The binder covers a broad patch on a DUF4288 domain-containing protein from Hahella. A strand of the target runs through the site, with loops and helices around it, offering a mix of aromatic rings, charged side chains and exposed backbone. The binder is a 70-residue minibinder that makes most of its contacts through the first of its three helices.

Target sequence: MKIFWVIDTKVTALEGCGLSDDGSTYIFGRTVVPASTEEEAVSALKAHFDQGRIQLEEVISVVAYDEGDWSSDRHLLSKAYRLAKATNDIRSAAFISERSRDYTERKQQGLLDEEK

Starting binder sequence: SLSKSEKVLLSYLMLDNLRSVQFSVPKSSDLYKEAKSFSDLIKENFDKLLDEKILKEFIKKFEEIVDKEQ

Modelled complex:
Amino acid sequence: MKIFWVIDTKVTALEGCGLSDDGSTYIFGRTVVPASTEEEAVSALKAHFDQGRIQLEEVISVVAYDEGDWSSDRHLLSKAYRLAKATNDIRSAAFISERSRDYTERKQQGLLDEEK
Amino acid sequence: SLSKSEKVLLSYLMLDNLRSVQFSVPKSSDLYKEAKSFSDLIKENFDKLLDEKILKEFIKKFEEIVDKEQ
């Protein structure tokens, strides 16, 4: 029986990648990967990224879906997990640029312009 | 009505989700091409999306695209 691993990564898009670009250097992905072991899951994700011209800079965390607390990311992760189970394939829950992440953090800290 | 920061955040949200769609489907698929093309359009019009009427039109198109992923 395969485990569905939730892997948080820091990546860069290499030339020819084709992913949408907002000027960010780094992108933070949360991806569901079916595999028998943690090591196998990370290897499969890296190979998948390499095929897409995505360079893996850091594996931030690896947690089996059934063992994690996903209360902060329930909707996107639940969809990715459902699709990964249905197709037995790698599925992305989130692929957040550093600019998007930084902007969200500044808004939550009250550091942004709130005018209409 | 939406504040400036809410409009910018929604624009980033659309780009982030279209990036996830592109990652999740084959590059040869129609859905990949739609997601890429619309992402380019959002990037090209980023400042115009501060106009709430224009932003809402873009959000409708965004939703149509992401709904195709199932």

All structures and binding effects described here were computed, and none was measured. Each round made one substitution in the parent sequence, meaning the best binder so far, and only a variant that ranked higher replaced it.

## Round 1: Y32P

Y32P put proline in the binder's second helix, where the tyrosine had only grazed target loop residues C17, G18 and L19. The short version for Y32P: likely much worse binding.

The variant could not be placed reliably on the target, so there were no new contacts to read. Proline lacks a backbone NH and may have disturbed the helix, in addition to removing the ring beside the loop.

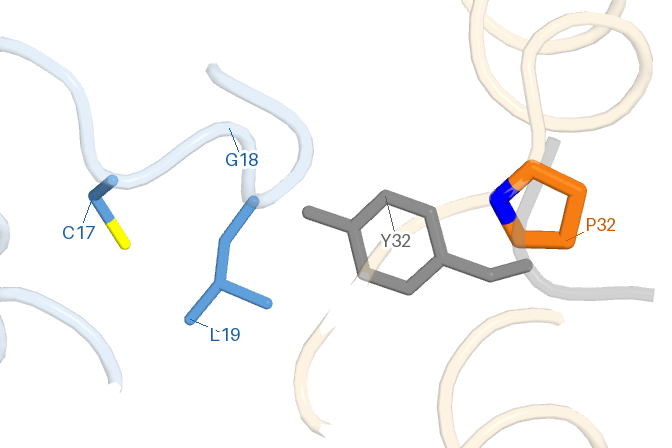
Y32P laid onto the parent's pose, with the old side chain in gray, the new one in orange and target residues C17, G18 and L19 in blue. The close-ups each come from a single predicted structure, whose polar contacts are dashed; the text goes by what most predictions agree on, which may be fewer bonds.

## Round 2: K43M

Further along that helix, K43M removed a lysine that formed a salt bridge with the target's D21. K43M had essentially no effect on predicted binding.

The methionine rested against target D22 instead. The salt bridge apparently contributed little overall, as is common when charges can also be satisfied by water. The parent kept K43.

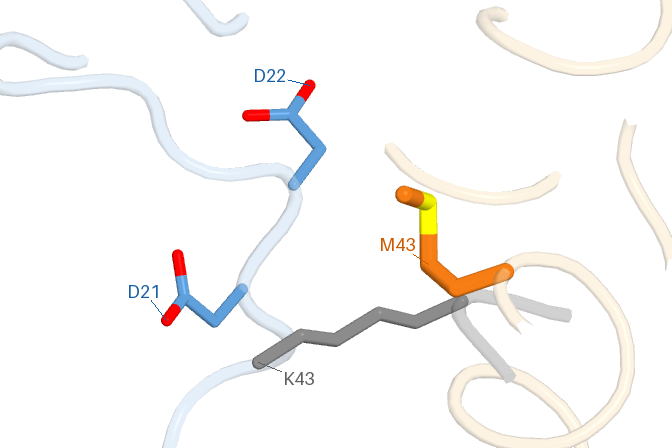
K43M beside target residues D21 and D22.

## Round 3: S5E

S5E changed a serine near the start of the first helix that touched target Y103, K107 and L112 and hydrogen bonded to E114. Predicted binding of the target improved after S5E, and the variant became the parent sequence.

Glutamate kept only the contacts with K107 and L112. Elsewhere, binder L13 reached target R74 and binder F23 reached target L19 and G52, while binder Q22 and K27 lost some loop contacts. A long acidic side chain may suit the neighborhood of K107, though no salt bridge appeared and the distant adjustments could also have mattered.

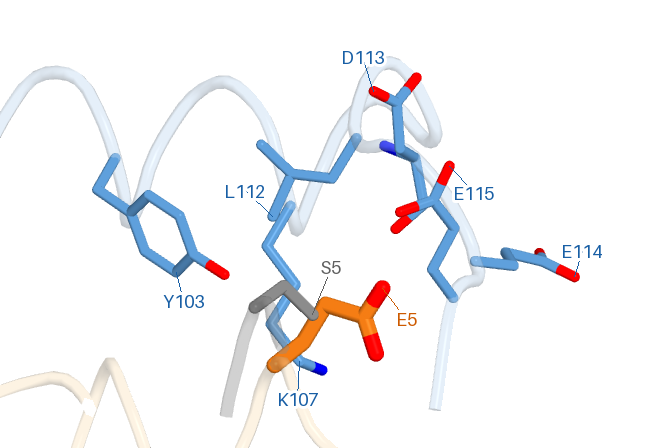
S5E with target residues Y103, K107 and L112 through E115.

## Round 4: E5A

E5A trimmed the new glutamate, which lay against target K107 and L112, to a methyl group. In the E5A variant, the modelled interaction with the target was weakened.

Alanine touched target Y103 and K107 but not L112, and binder L13 lost target R74. Since alanine is very comfortable in a helix, glutamate's advantage probably came from its reach or charge.

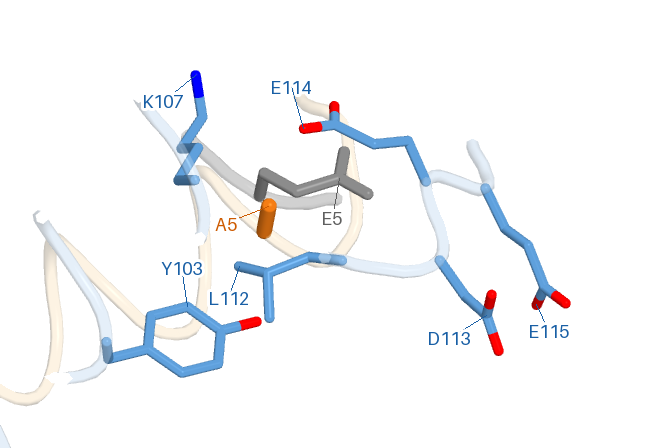
E5A with target residues Y103, K107 and L112 through E115.

## Round 5: E5D

E5D kept the negative charge but shortened the side chain that had reached target K107 and L112 by one carbon. The short version for E5D: likely much worse binding.

Aspartate touched K107 and hydrogen bonded to target Y103, but it also missed L112. Charge alone was evidently not enough. Shorter reach and a poorer fit to helical backbone could together explain the large drop.

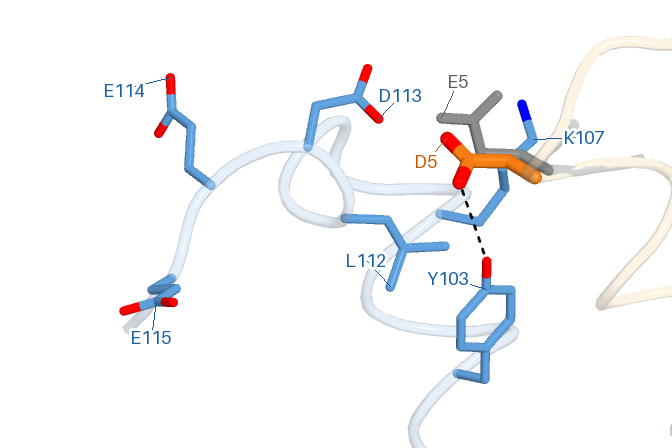
E5D with target residues Y103, K107 and L112 through E115.

## Round 6: D16F

D16F replaced an aspartate in the middle of the first helix. It had nestled against target F95 and I96, hydrogen bonding to S100 and to the backbone of F95 and S97. D16F was predicted to weaken binding greatly.

No dependable bound arrangement emerged. Phenylalanine is bulky and its ring cannot replace aspartate's hydrogen bonds, so it plausibly mismatched the site in both shape and chemistry.

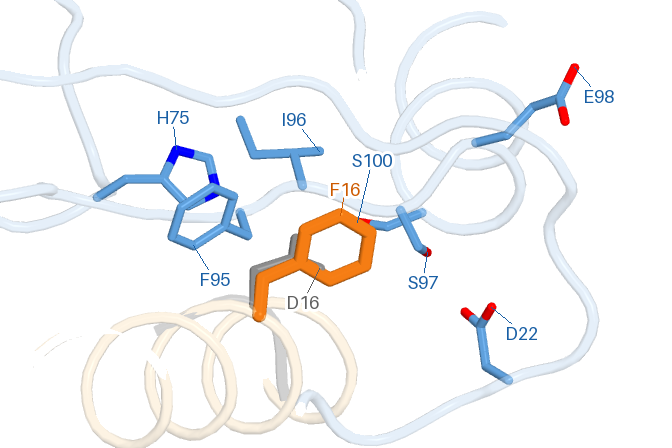
D16F laid onto the parent's pose, near target residues D22, H75, F95, I96, S97 and S100.

## Round 7: V8I

V8I added a carbon to a first-helix valine that leaned on the target's Y103. Computed binding after V8I remained comparable, and the parent kept valine.

Isoleucine leaned on the same ring. Binder E5 gained a backbone hydrogen bond to Y103, while binder L9 lost touch with target T104. Either branched hydrophobic residue seemed adequate here.

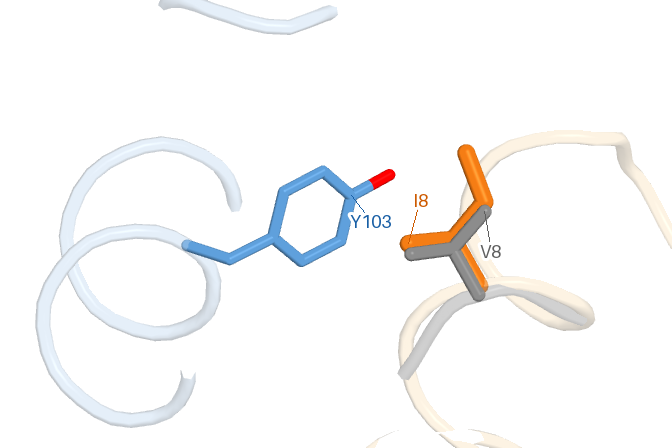
V8I against target residue Y103.

## Round 8: K36G

K36G removed the side chain of a second-helix lysine that rested on the target's S20. In the K36G variant, the predicted interaction was much weaker.

Glycine hardly reached that serine, and binder Y32 lost its contact with target G18. Glycine also makes a backbone more flexible, so a less stable helix may have mattered more than the missing lysine contact.

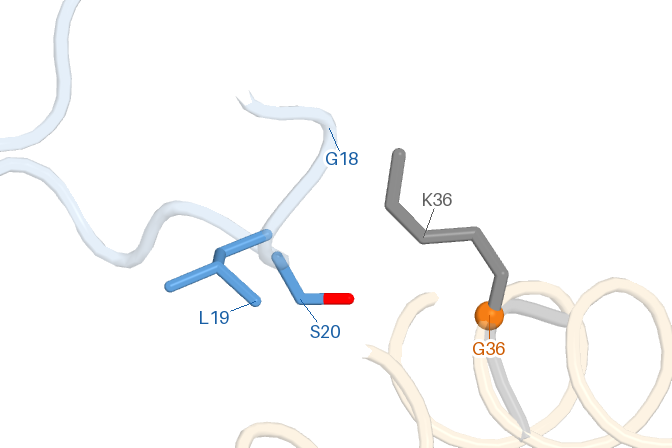
K36G beside target residues G18, L19 and S20.

## Round 9: S24N

S24N lengthened a serine near the end of the first helix that had no consistent contact with the target. The short version for S24N: likely better binding. It joined S5E in the parent sequence.

Asparagine reached target R91 and S92 and hydrogen bonded to the S92 backbone. The binder's S20 also settled against target S92 and A94. The longer polar side chain probably bridged a gap to the strand that serine could not span.

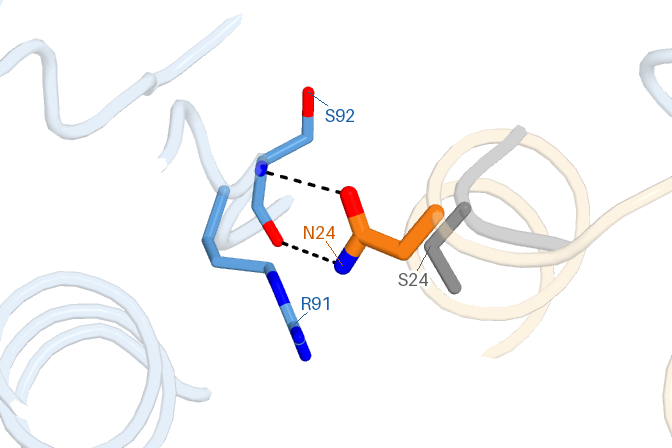
S24N with target residues R91 and S92.

## Round 10: F23N

Next door, F23N put a small amide in place of a ring surrounded by target L19, H48, F49, G52, I54 and F95. F23N sharply weakened predicted binding.

The binder adopted a different pose, with the asparagine hydrogen bonding to target Q51. This suggests that phenylalanine anchored the original arrangement by filling a largely hydrophobic pocket.

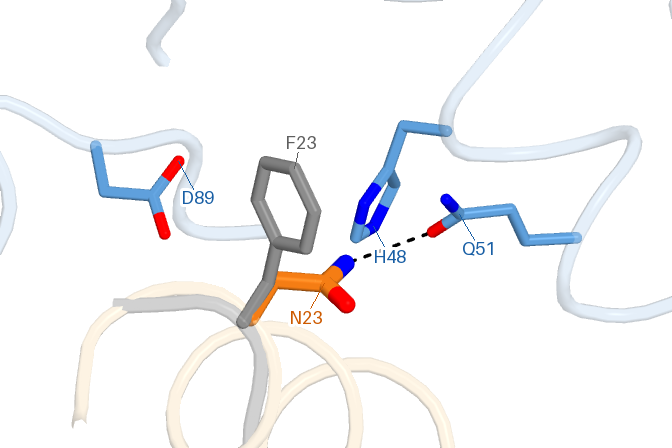
F23N with the old binder laid onto the new pose, showing target residues H48, Q51 and D89.

## Round 11: R19S

R19S shortened a first-helix arginine that lay against target F95, formed a salt bridge with D22 and hydrogen bonded to the target backbone at S20 and F95. Modelled binding deteriorated greatly after R19S.

Serine retained only the bond to the target's S20, and binder L13 and N17 both lost target H75. Arginine's length and charged tip probably let it hold the loop and the strand at once.

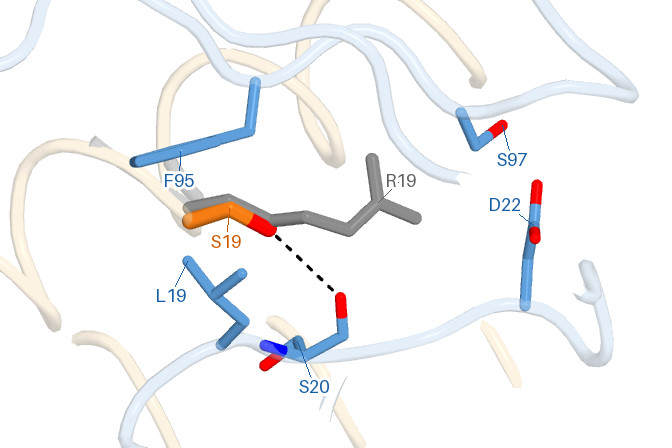
R19S among target residues L19, S20, D22, F95 and S97.

## Round 12: Y32I

Y32I replaced the second-helix tyrosine, which in this parent touched target G18 and hydrogen bonded to its backbone. In the Y32I variant, the computed interaction was greatly weakened.

Isoleucine made no lasting contact with the target, and binder K27 lost its bond to the backbone of target G16. Taken with the proline result, this suggests that tyrosine's long, polar-tipped ring helped secure the binder against this loop.

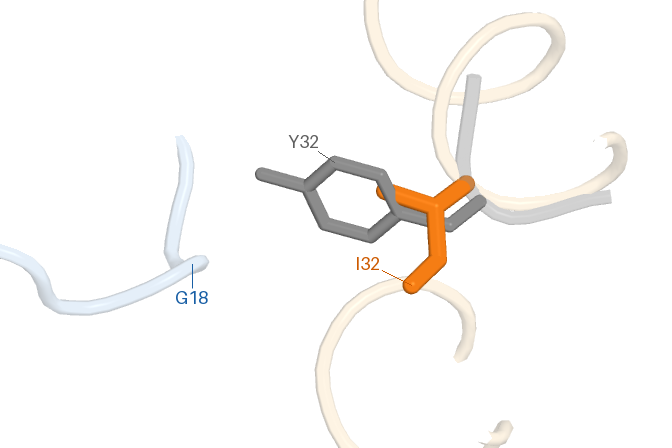
Y32I beside target residue G18.

## Round 13: V66I

In the third helix, V66I enlarged a valine that touched target L76 and K79 and made a backbone hydrogen bond to K79. The short version for V66I: likely no change.

Isoleucine reproduced those contacts, so the extra carbon seemed to fit without adding anything useful. V66 stayed in the parent.

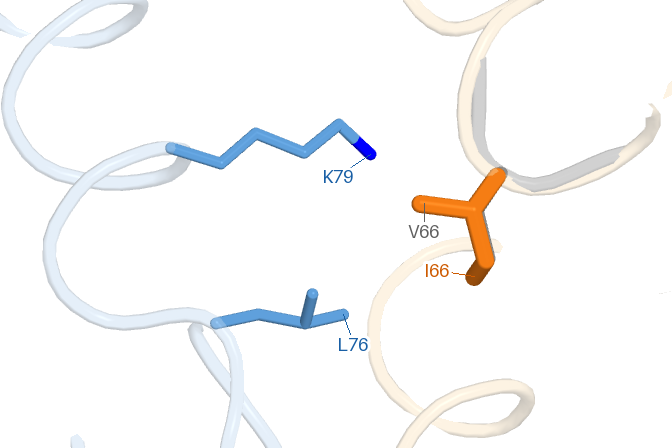
V66I with target residues L76 and K79.

## Round 14: D16W

D16W put the largest side chain where aspartate met target F95, I96, S97 and S100. D16W was expected to weaken binding severely.

Tryptophan kept contact with F95 and I96 and even hydrogen bonded to S100, but the bond to the S97 backbone disappeared. Binder E5, L9 and Y12 lost target L112, K107 and R99, respectively. The bulk probably nudged that end of the helix out of place.

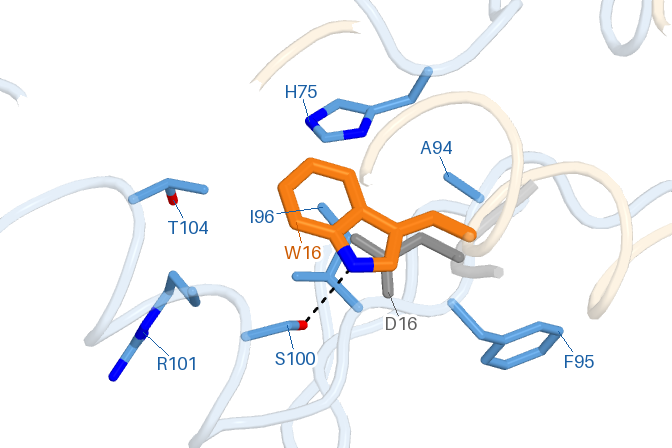
D16W among target residues H75, A94, F95, I96, S100, R101 and T104.

## Round 15: E69Q

E69Q neutralized a glutamate in the binder's tail that touched target K79 and L83 and formed salt bridges with K79 and R91. Predicted binding after E69Q remained comparable, and E69 was kept.

Glutamine held on to L83 alone. As at binder position 43, salt bridges away from the first helix seemed to be worth little.

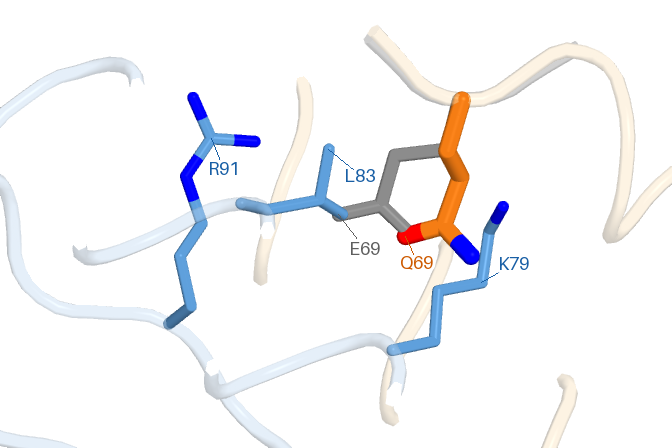
E69Q with target residues K79, L83 and R91.

## Round 16: D16H

D16H put a smaller, polar ring in place of the aspartate that bonded to target S100 and the S97 backbone. In the D16H variant, the modelled interaction was far weaker.

As with phenylalanine, the binder's placement was too uncertain to interpret. All three rings ranked far below aspartate, suggesting that the site favors a compact, negatively charged hydrogen bond acceptor.

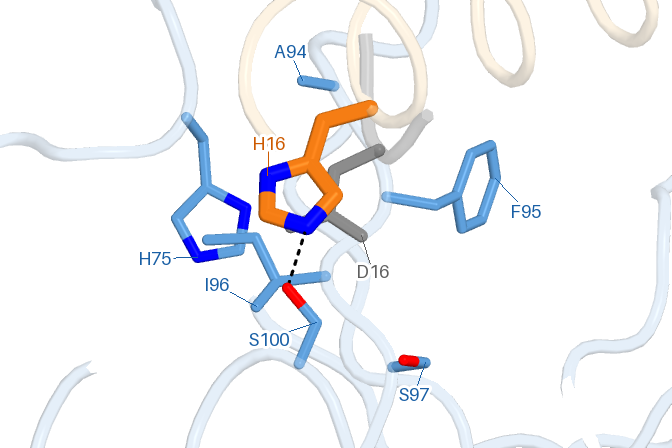
D16H laid onto the parent's pose, near target residues H75, A94 through S97, and S100.

## Round 17: K36N

K36N exchanged the lysine resting on the target's S20 for a short, neutral amide. The short version for K36N: likely no change, so the parent kept lysine.

Asparagine only brushed that serine, while binder S39 gained a hydrogen bond to it. The lysine's charge and contact thus looked replaceable, which supports flexibility as the explanation for glycine's result.

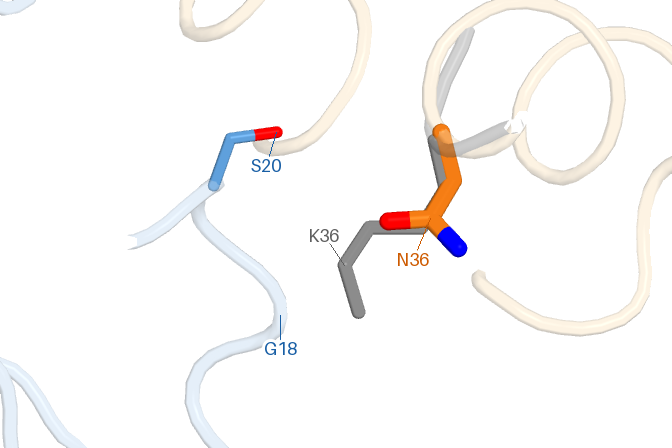
K36N beside target residues G18 and S20.

## Round 18: S20V

S20V changed the binder's own S20, a first-helix residue that sat against target S92, A93 and A94 and hydrogen bonded to the A93 backbone. S20V weakened predicted binding.

Valine touched target A93, A94 and F95 but lacked the hydrogen bond, and binder D16 lost its hold on F95. A branched, nonpolar side chain probably crowded a spot where helix and strand run close together.

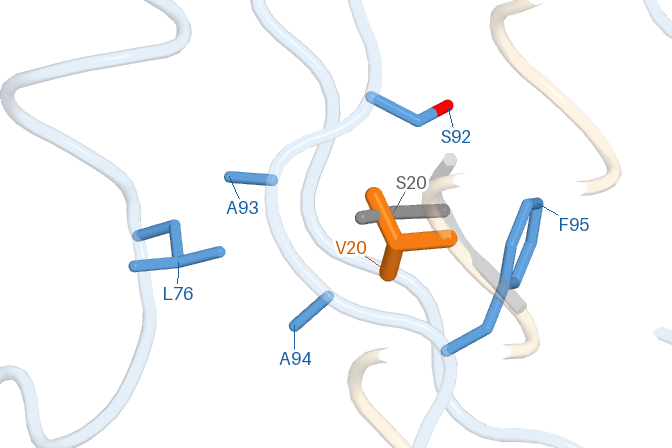
S20V with target residues L76 and S92 through F95.

## Round 19: K36Q

K36Q placed a longer amide where the lysine met the target's S20. Computed binding after K36Q remained comparable, and the substitution was not carried forward.

Glutamine hydrogen bonded to the backbone of target G18, and the binder's S20 gained hydrogen bonds along the target strand. Meanwhile, binder E5 lost target L112 and binder L13 lost target R74, so gains and losses may have cancelled.

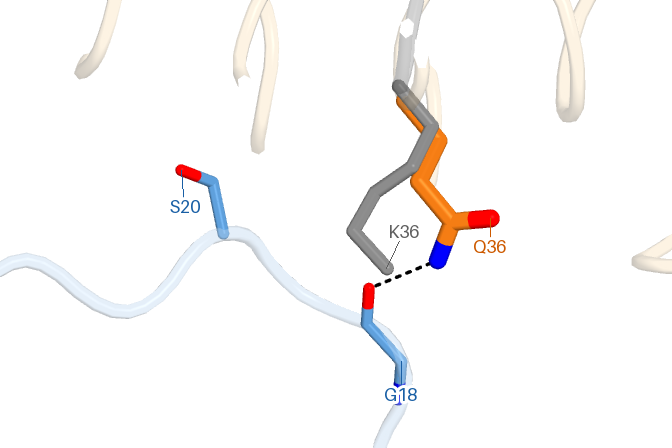
K36Q beside target residues G18 and S20.

## What this target wants

The best design of the series carried S5E and S24N. It ranked far above the start in predicted binding, and its interface was modelled with confidence.

Final binder sequence: SLSKEEKVLLSYLMLDNLRSVQFNVPKSSDLYKEAKSFSDLIKENFDKLLDEKILKEFIKKFEEIVDKEQ

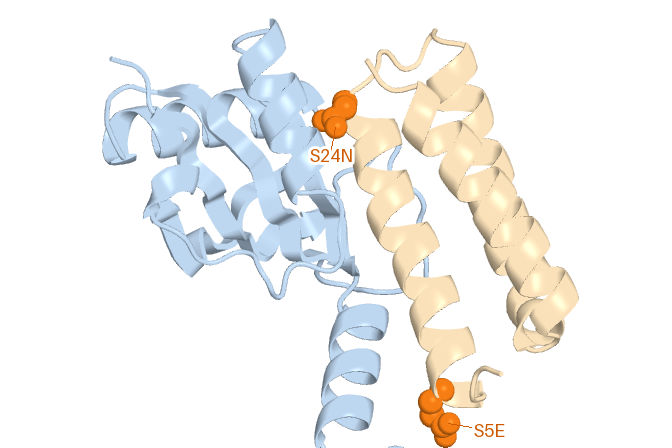
The final complex, with the target in pale blue, the binder in pale orange and the side chains changed by S5E and S24N as orange spheres.

The predictions favor a binder whose first helix carries the interface through D16, R19 and F23. These supply a compact acid for target S97 and S100, a long cation spanning target D22 and F95, and an aromatic ring for the pocket around target F49 and I54. Around that core, they favor glutamate at binder position 5, a small polar residue at 20, an asparagine at 24 that reaches the target strand, and a tyrosine at 32 against the target loop.

There appears to be more freedom elsewhere in the binder: valine or isoleucine at 8 and 66, lysine or an amide at 36, and neutral replacements for the salt-bridging residues at 43 and 69. The predictions argue against rings at 16, shorter side chains at 5 and 19, valine at 20, losing the aromatic residues at 23 and 32, and putting proline at 32 or glycine at 36 in the second helix.